# Editing a minibinder against a Gnk2-homologous domain

Let's begin with an arginine, perched on a loop beside a sheet of aromatic, aliphatic and polar side chains. It belongs to our target, a Gnk2-homologous domain of cysteine-rich receptor-like protein kinase 10 from Arabidopsis thaliana.

Here is the target: TYVYHTCQNTANYTSNSTYNNNLKTLLASLSSRNASYSTGFQNATVGQAPDRVTGLFNCRGDVSTEVCRRCVSFAVNDTLTRCPNQKEATLYYDECVLRYSNQNI

And here is the starting 89-residue minibinder: LKKHKKRPFRIYRQFEDKNGKILTLNVYVNGFDDSKAETKEEILKEFEKVLKEQAGKSEEAKNALEVFKNLSDSQKEKIAKEIEWQVRR

This is the structural model for those sequences.
């Protein structure tokens, strides 16, 4: 369930940009079936400067692998609606957090 | 069969020091006692205590303790907020 988010309105990308493609690749990686839902944490980095994006998910320590996977999957689909065209975002849900940035995280 | 309330969790956060160097706090926290950690100050004390206990068995915890000790108060507050989220429902 959604709880809270922040978008960093200091940098934007366009829908046809290399950054957008890298972000989509990043989000697909974090929501893949091979992602580290059993440990509850994974980071990833996609692309090269100036189009590099780094992101992570972190699930609460008290949730199961399946709950973690569902939360992250929801968050990945939800983030583009909540932070359209933002290079940085952090989204908190009851069970997980999703964060990405063109800077350090 | 009895379950403890202490749940493990990972803290991963990057900070930039005043020289532009990136400090990475990345550690799996086991044995955190949230019953004694109501304020941000108490959370940080319990976190450091757990890291010190783990540092004897974990290089990850040893490195995290060194990074943590070099953080400013405002940087440490960001860690406290994340732990707050981790241990709350």
């Amino acid at each position: 369930t959604y709880v809270y988010h922040t978008c960093q309105n200091t940098a934007n990308y366009t829908s046809n940009s290399t950054y957008n493609n890298n972000l989509k690749t990043l989000l697909a990686s974090l929501s893949s079936r091979n992602a580290s839902y059993s440990t509850g944490f994974q980071n990833a980095t996609v692309g090269q400067a100036p189009d590099r994006v780094t992101g992570l998910f972190n699930c609460r320590g008290d949730v199961s692998t399946e709950v973690c996977r569902r939360c992250v999957s929801f968050a990945v689909n939800d983030t583009l609606t909540r932070c359209p065209n933002q290079k940085e975002a952090t989204l908190y849900y009851d069970e997980c957090v999703l964060r990405y940035s063109n800077q350090n995280i | 069969l009895k379950k403890h309330k202490k749940r493990p969790f990972r803290i991963y956060r990057q900070f930039e020091d005043k020289n532009g160097k990136i400090l990475t706090l990345n550690v799996y926290v086991n044995g955190f006692d949230d019953s004694k950690a109501e304020t941000k100050e108490e959370i940080l004390k319990e976190f450091e205590k757990v890291l010190k206990e783990q540092a004897g068995k974990s290089e990850e915890a040893k490195n995290a303790l060194e990074v943590f000790k070099n953080l400013s108060d405002s940087q440490k507050e960001k860690i406290a907020k994340e732990i707050e989220w981790q241990v709350r429902r």

All structures and outcomes here were computed rather than measured, so experiments might disagree.

On the binder's first strand, R10 and Y12 lay against target F41. On its third helix, W85 met that arginine, target R60, and its neighbors. Each candidate was compared with the best design so far, the parent sequence.

## 1. Y12L, Q14L, W85F, Q86Y

Binder Y12 covered target F41 and L56 and hydrogen-bonded to N43. W85 nestled against target R60, Y92, E95, C96 and V97, while Q14 and Q86 were peripheral. The candidate ranked lower, with no reliable pose. One possible reason is that phenylalanine lacks the ring NH of tryptophan, which had bonded to the target's Y93 backbone.

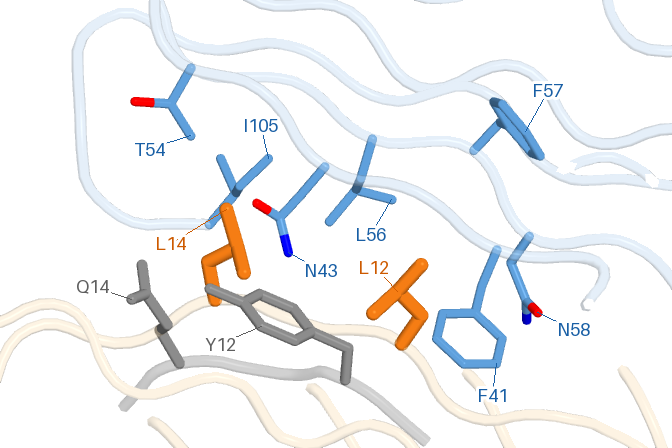
Y12L and Q14L, old side chains gray and new ones orange, with target F41, L56 and I105 in blue. Each close-up shows one of several predicted models, with close polar atoms joined by dashes; only those that persist from model to model count as bonds in the text.

## 2. Y12M, Q86L, R88Y

Again Y12 gave up its ring beside target F41, while Q86 and R88 had only grazed target R60. The predicted effect was negative, and the placement uncertain. Flexible methionine may have been a poor substitute for a flat ring.

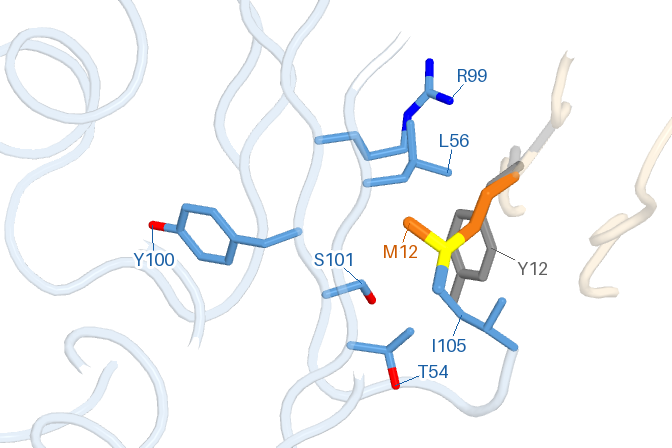
Y12M with target T54, L56 and R99, the old binder overlaid on the new pose.

## 3. Y12F, R13H, E82D

Here Y12 lost the hydroxyl that bonded to target N43. Binder R13 had sat near the similarly positive target R99, which E82 scarcely reached. This candidate ranked higher and became the parent sequence.

F12 now contacted target F41, L56 and I105, with a backbone hydrogen bond to R99. H13 bonded to the target's I105 backbone, and D82 hydrogen-bonded to target Y92 and formed a salt bridge with R99. Trading repulsion for attraction plausibly helped, though no edit was isolated.

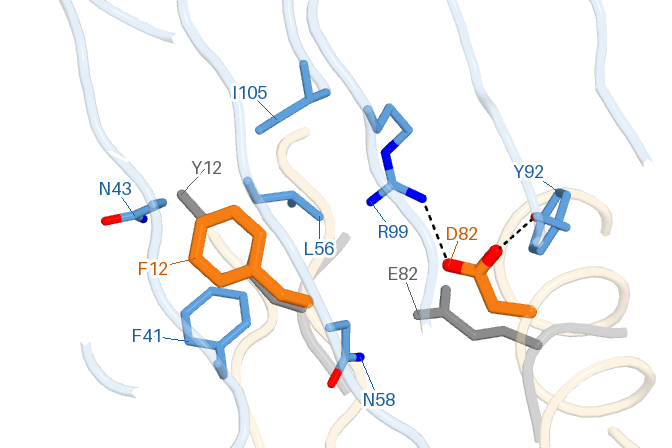
Y12F and E82D with target F41, L56, Y92 and R99.

## 4. F12W, H13E, R88D

Binder F12 and H13 both engaged target I105, and R88 had a backbone hydrogen bond to target R60. The result ranked far lower, without a dependable pose. Tryptophan may have crowded the patch, but two new negative charges clouded that reading.

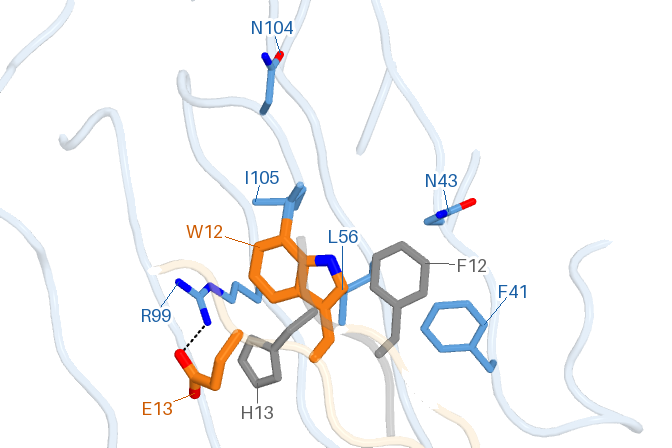
F12W and H13E with target F41, L56, R99 and I105.

## 5. R7A, P8S, F12T, Q14T

Binder R7 paired with target D62, F12 covered the hydrophobic patch, and P8 and Q14 made glancing contacts. The predicted effect was strongly negative. No convincing complex emerged, perhaps because both a ring and a salt bridge had gone.

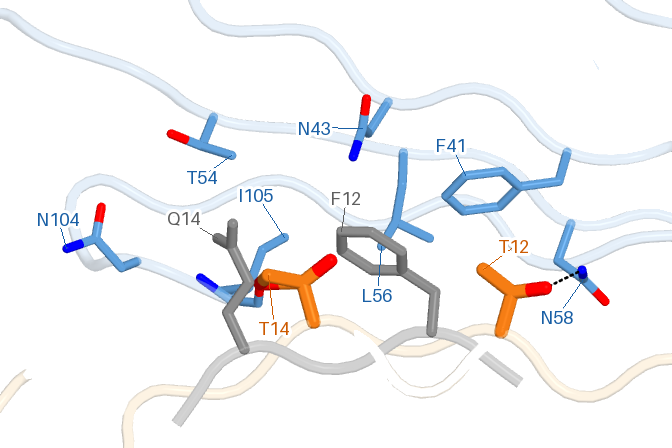
F12T and Q14T with target F41, L56 and N104.

## 6. H13L, N30D, A80L

Of these binder residues, only H13 had a steady contact, its bond to the target's I105 backbone. The candidate ranked lower. L13 merely brushed target R99 and I105, and F12 lost its backbone bond. Leucine's side chain cannot hydrogen-bond, which likely contributed.

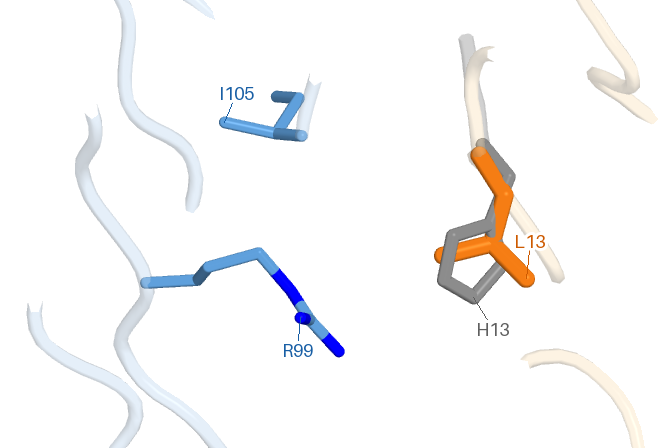
H13L with target R99 and I105.

## 7. F12Y, K40R, D82E

Two edits restored starting residues: F12 had faced target F41, and D82 had held target Y92 and R99. K40 had no steady partner. The ranking hardly moved, and the parent sequence stayed. Y12 regained its bond to target N43 while E82's contacts faded, so gains and losses may have cancelled.

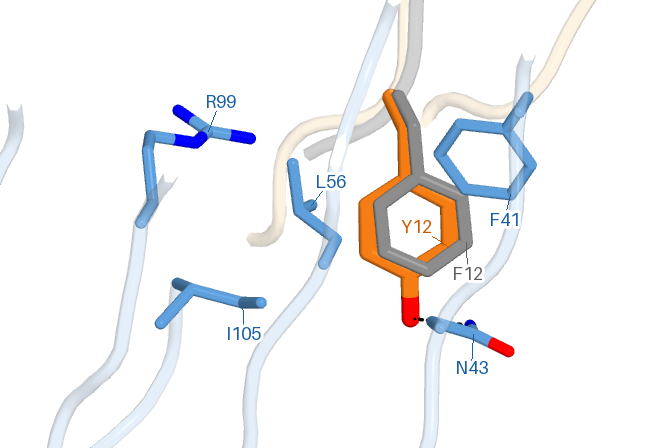
F12Y with target F41, N43 and L56.

## 8. F12E, K21T, D82E, Q86L

Binder F12 lay on target F41 and L56, D82 paired with target R99, and Q86's backbone bonded to target R60. K21 lacked lasting contact. This combination ranked far lower and had no settled pose. A charge against the hydrophobic patch was probably costly.

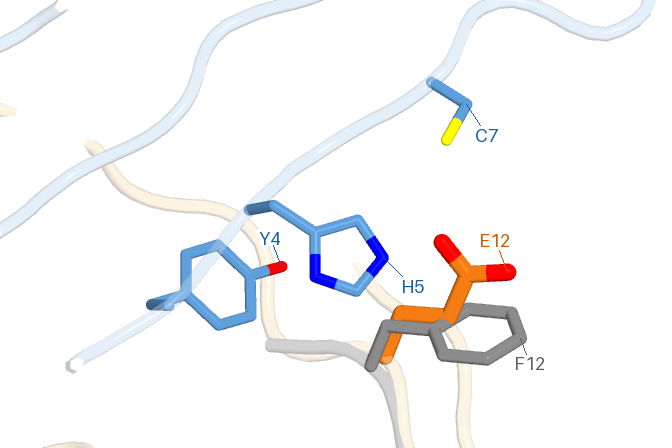
F12E with target Y4, H5 and C7, the old binder overlaid on the new pose.

## 9. R7Y, K81P, Q86H

Recall that binder R7 paired with target D62; it also sat near the like charge of target R60. K81 skimmed target Y92, and Q86 had its backbone bond to R60. The predicted effect was strongly positive, and all three edits were carried forward.

Y7 lay along target R60, G61 and D62, and W85 added target C59, while P81 and H86 made only light contact. Relief of repulsion was one possible reason, though proline might also have reshaped the helix.

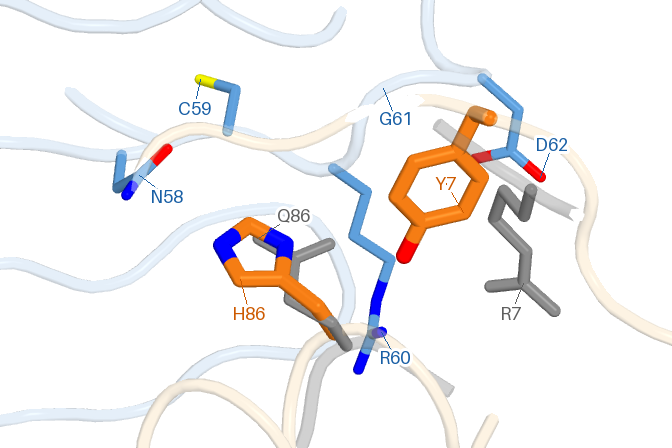
R7Y and Q86H with target R60, G61 and D62.

## 10. P8N, I11V, E42D

Binder P8 grazed target G61; I11 and E42 had no regular partners. The predicted effect was about neutral, so nothing was kept. N8 stayed peripheral. Notice that Y7 lost its packing on the target loop, suggesting those contacts were dispensable.

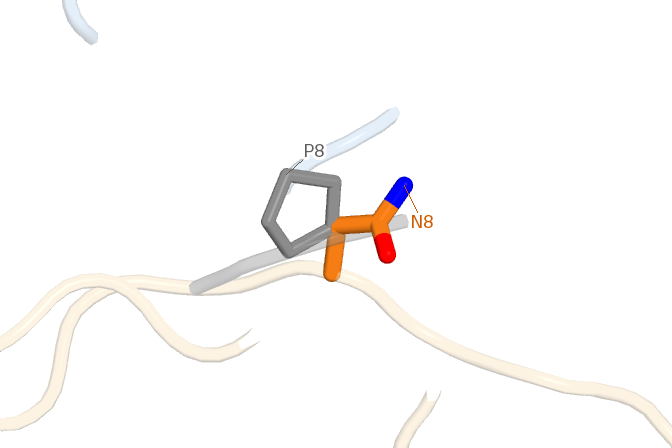
P8N, with no target residue close enough to draw.

## 11. R10V, E16V, R89K

Binder R10 rested on target F41 with a backbone bond to N58, and E16 brushed target N104. R89 lay against target R60 and formed a salt bridge with D62. The candidate ranked far lower, its placement unresolved. Either arginine's reach might have mattered.

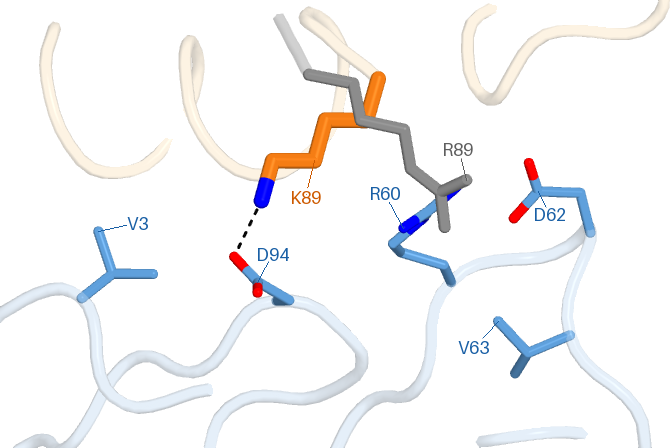
R89K with target R60, D62 and D94.

## 12. R10T, Q14M, P81W

R10, on target F41, changed again, along with Q14, against target N104, and P81, at the edge of target Y92. The predicted effect was large and negative. Yet T10 kept its predecessor's contacts, and M14 met target T54 and made a backbone bond with I105. The contacts did not explain the drop.

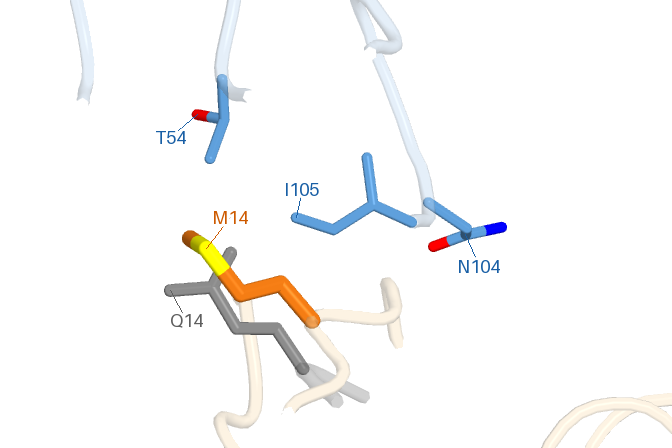
Q14M with target T54, N104 and I105.

## 13. K57Y, N70S, A80L, V87I

None of these binder helix residues consistently touched the target. The candidate ranked about level and was set aside. Their replacements made no steady contact either, although Q14 gained target I105 and R89 left target R60.

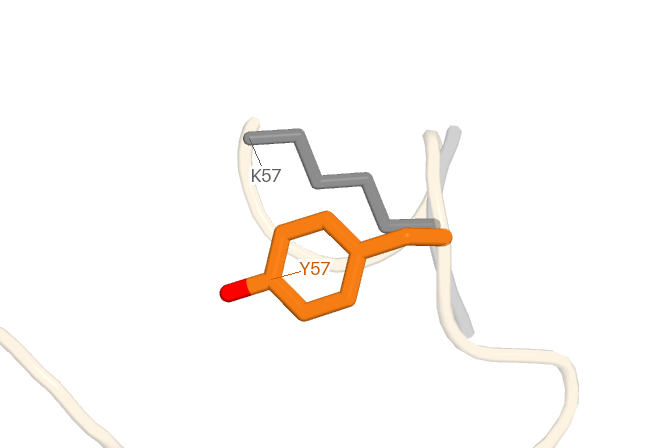
K57Y, with no target residue within drawing range.

## 14. P8N, K49R, A80L, V87I

Here only binder P8 had even a light contact, with target G61. This candidate ranked slightly higher and became the parent sequence. N8 still only skimmed G61, and Y7 lost its loop packing, leaving the small gain unexplained.

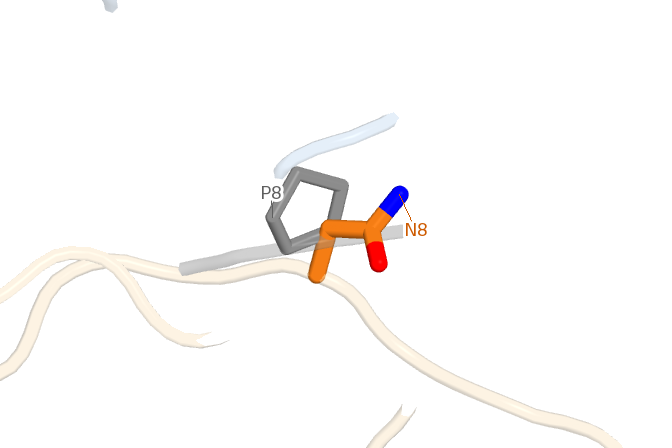
P8N, without any target residue near enough to show.

## 15. N8P, N70S, D82E

Binder N8 bordered target G61, N70 had no steady partner, and D82 held target Y92 and R99. The ranking was essentially unchanged, and the parent sequence stood. E82 kept the salt bridge and bonded to target N58 and Y92, while Y7 returned to the loop. Apparently either acid could serve.

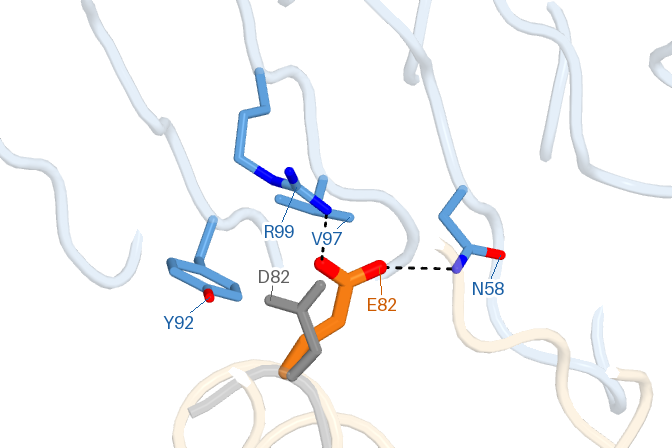
D82E with target N58, Y92 and R99.

## 16. N26S, Y28T, H86L, I87V

Binder Y28 lightly touched target G61, and H86 target N58, C59 and R60; the others lacked stable contacts. The predicted effect was sharply negative, with no trustworthy pose. Such faint contacts explained little, though the binder's own fold might have suffered.

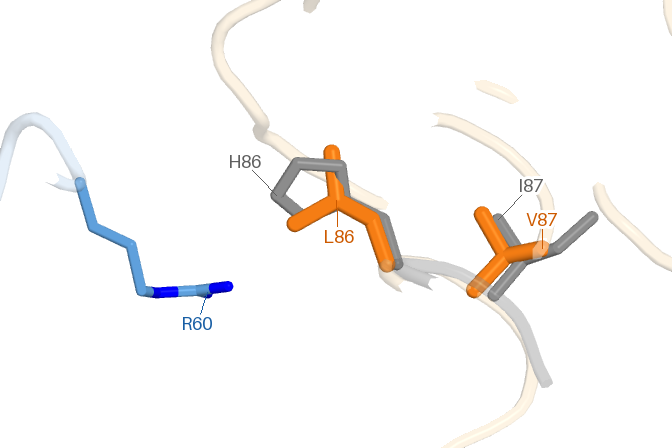
H86L and I87V with target R60, the old binder overlaid on the new pose.

## 17. F12Y, D82Y, W85L

Binder F12 covered target F41 and L56, D82 paired with target R99, and W85 lay among target R60, Y92, E95 and C96. The candidate ranked far lower and could not be placed reliably. Since tyrosine at 12 had been tolerated, suspicion fell on losing the acid, the tryptophan or both.

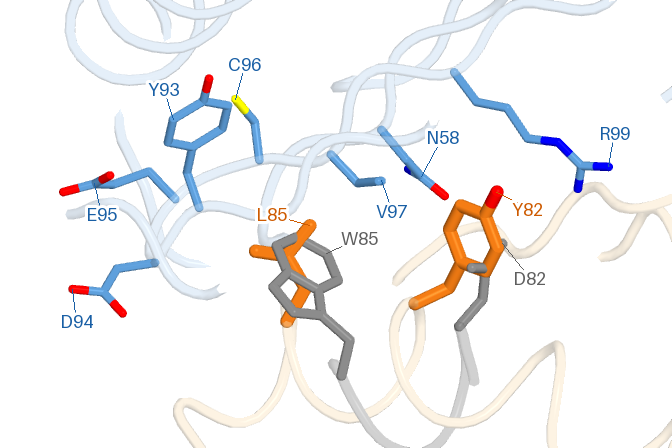
W85L and D82Y with target Y93, E95, C96 and R99.

## What this target wants from a binder

The best design was candidate 14, which ranked far higher than the start and had a confidently predicted interface. It carried R7Y, P8N, Y12F, R13H, K49R, A80L, K81P, E82D, Q86H and V87I.

Here is its sequence: LKKHKKYNFRIFHQFEDKNGKILTLNVYVNGFDDSKAETKEEILKEFERVLKEQAGKSEEAKNALEVFKNLSDSQKEKILPDIEWHIRR

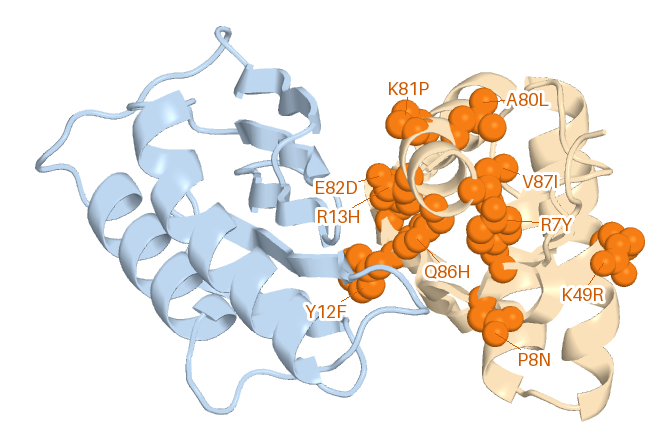
The final complex, with the target pale blue, the binder pale orange and side chains differing from the start as orange spheres.

So what should we take home, remembering that edits always came in groups? On the binder's first strand, the predictions favored phenylalanine or tyrosine at 12, over target F41 and L56. Around it they favored arginine at 10 against target F41, histidine at 13 bonding to the target's I105 backbone, and glutamine at 14 beside target N104.

Toward the binder's far end, they favored an acid at 82 for target R99, tryptophan at 85 for packing and a bond to the target's Y93 backbone, and arginine at 89 for target D62. Binder Y7, P81 and H86 were favored as a set.

They disfavored candidates with a non-aromatic residue or tryptophan at binder position 12, a smaller residue at 85, or leucine at 86. And extra contacts alone did not guarantee stronger predicted binding.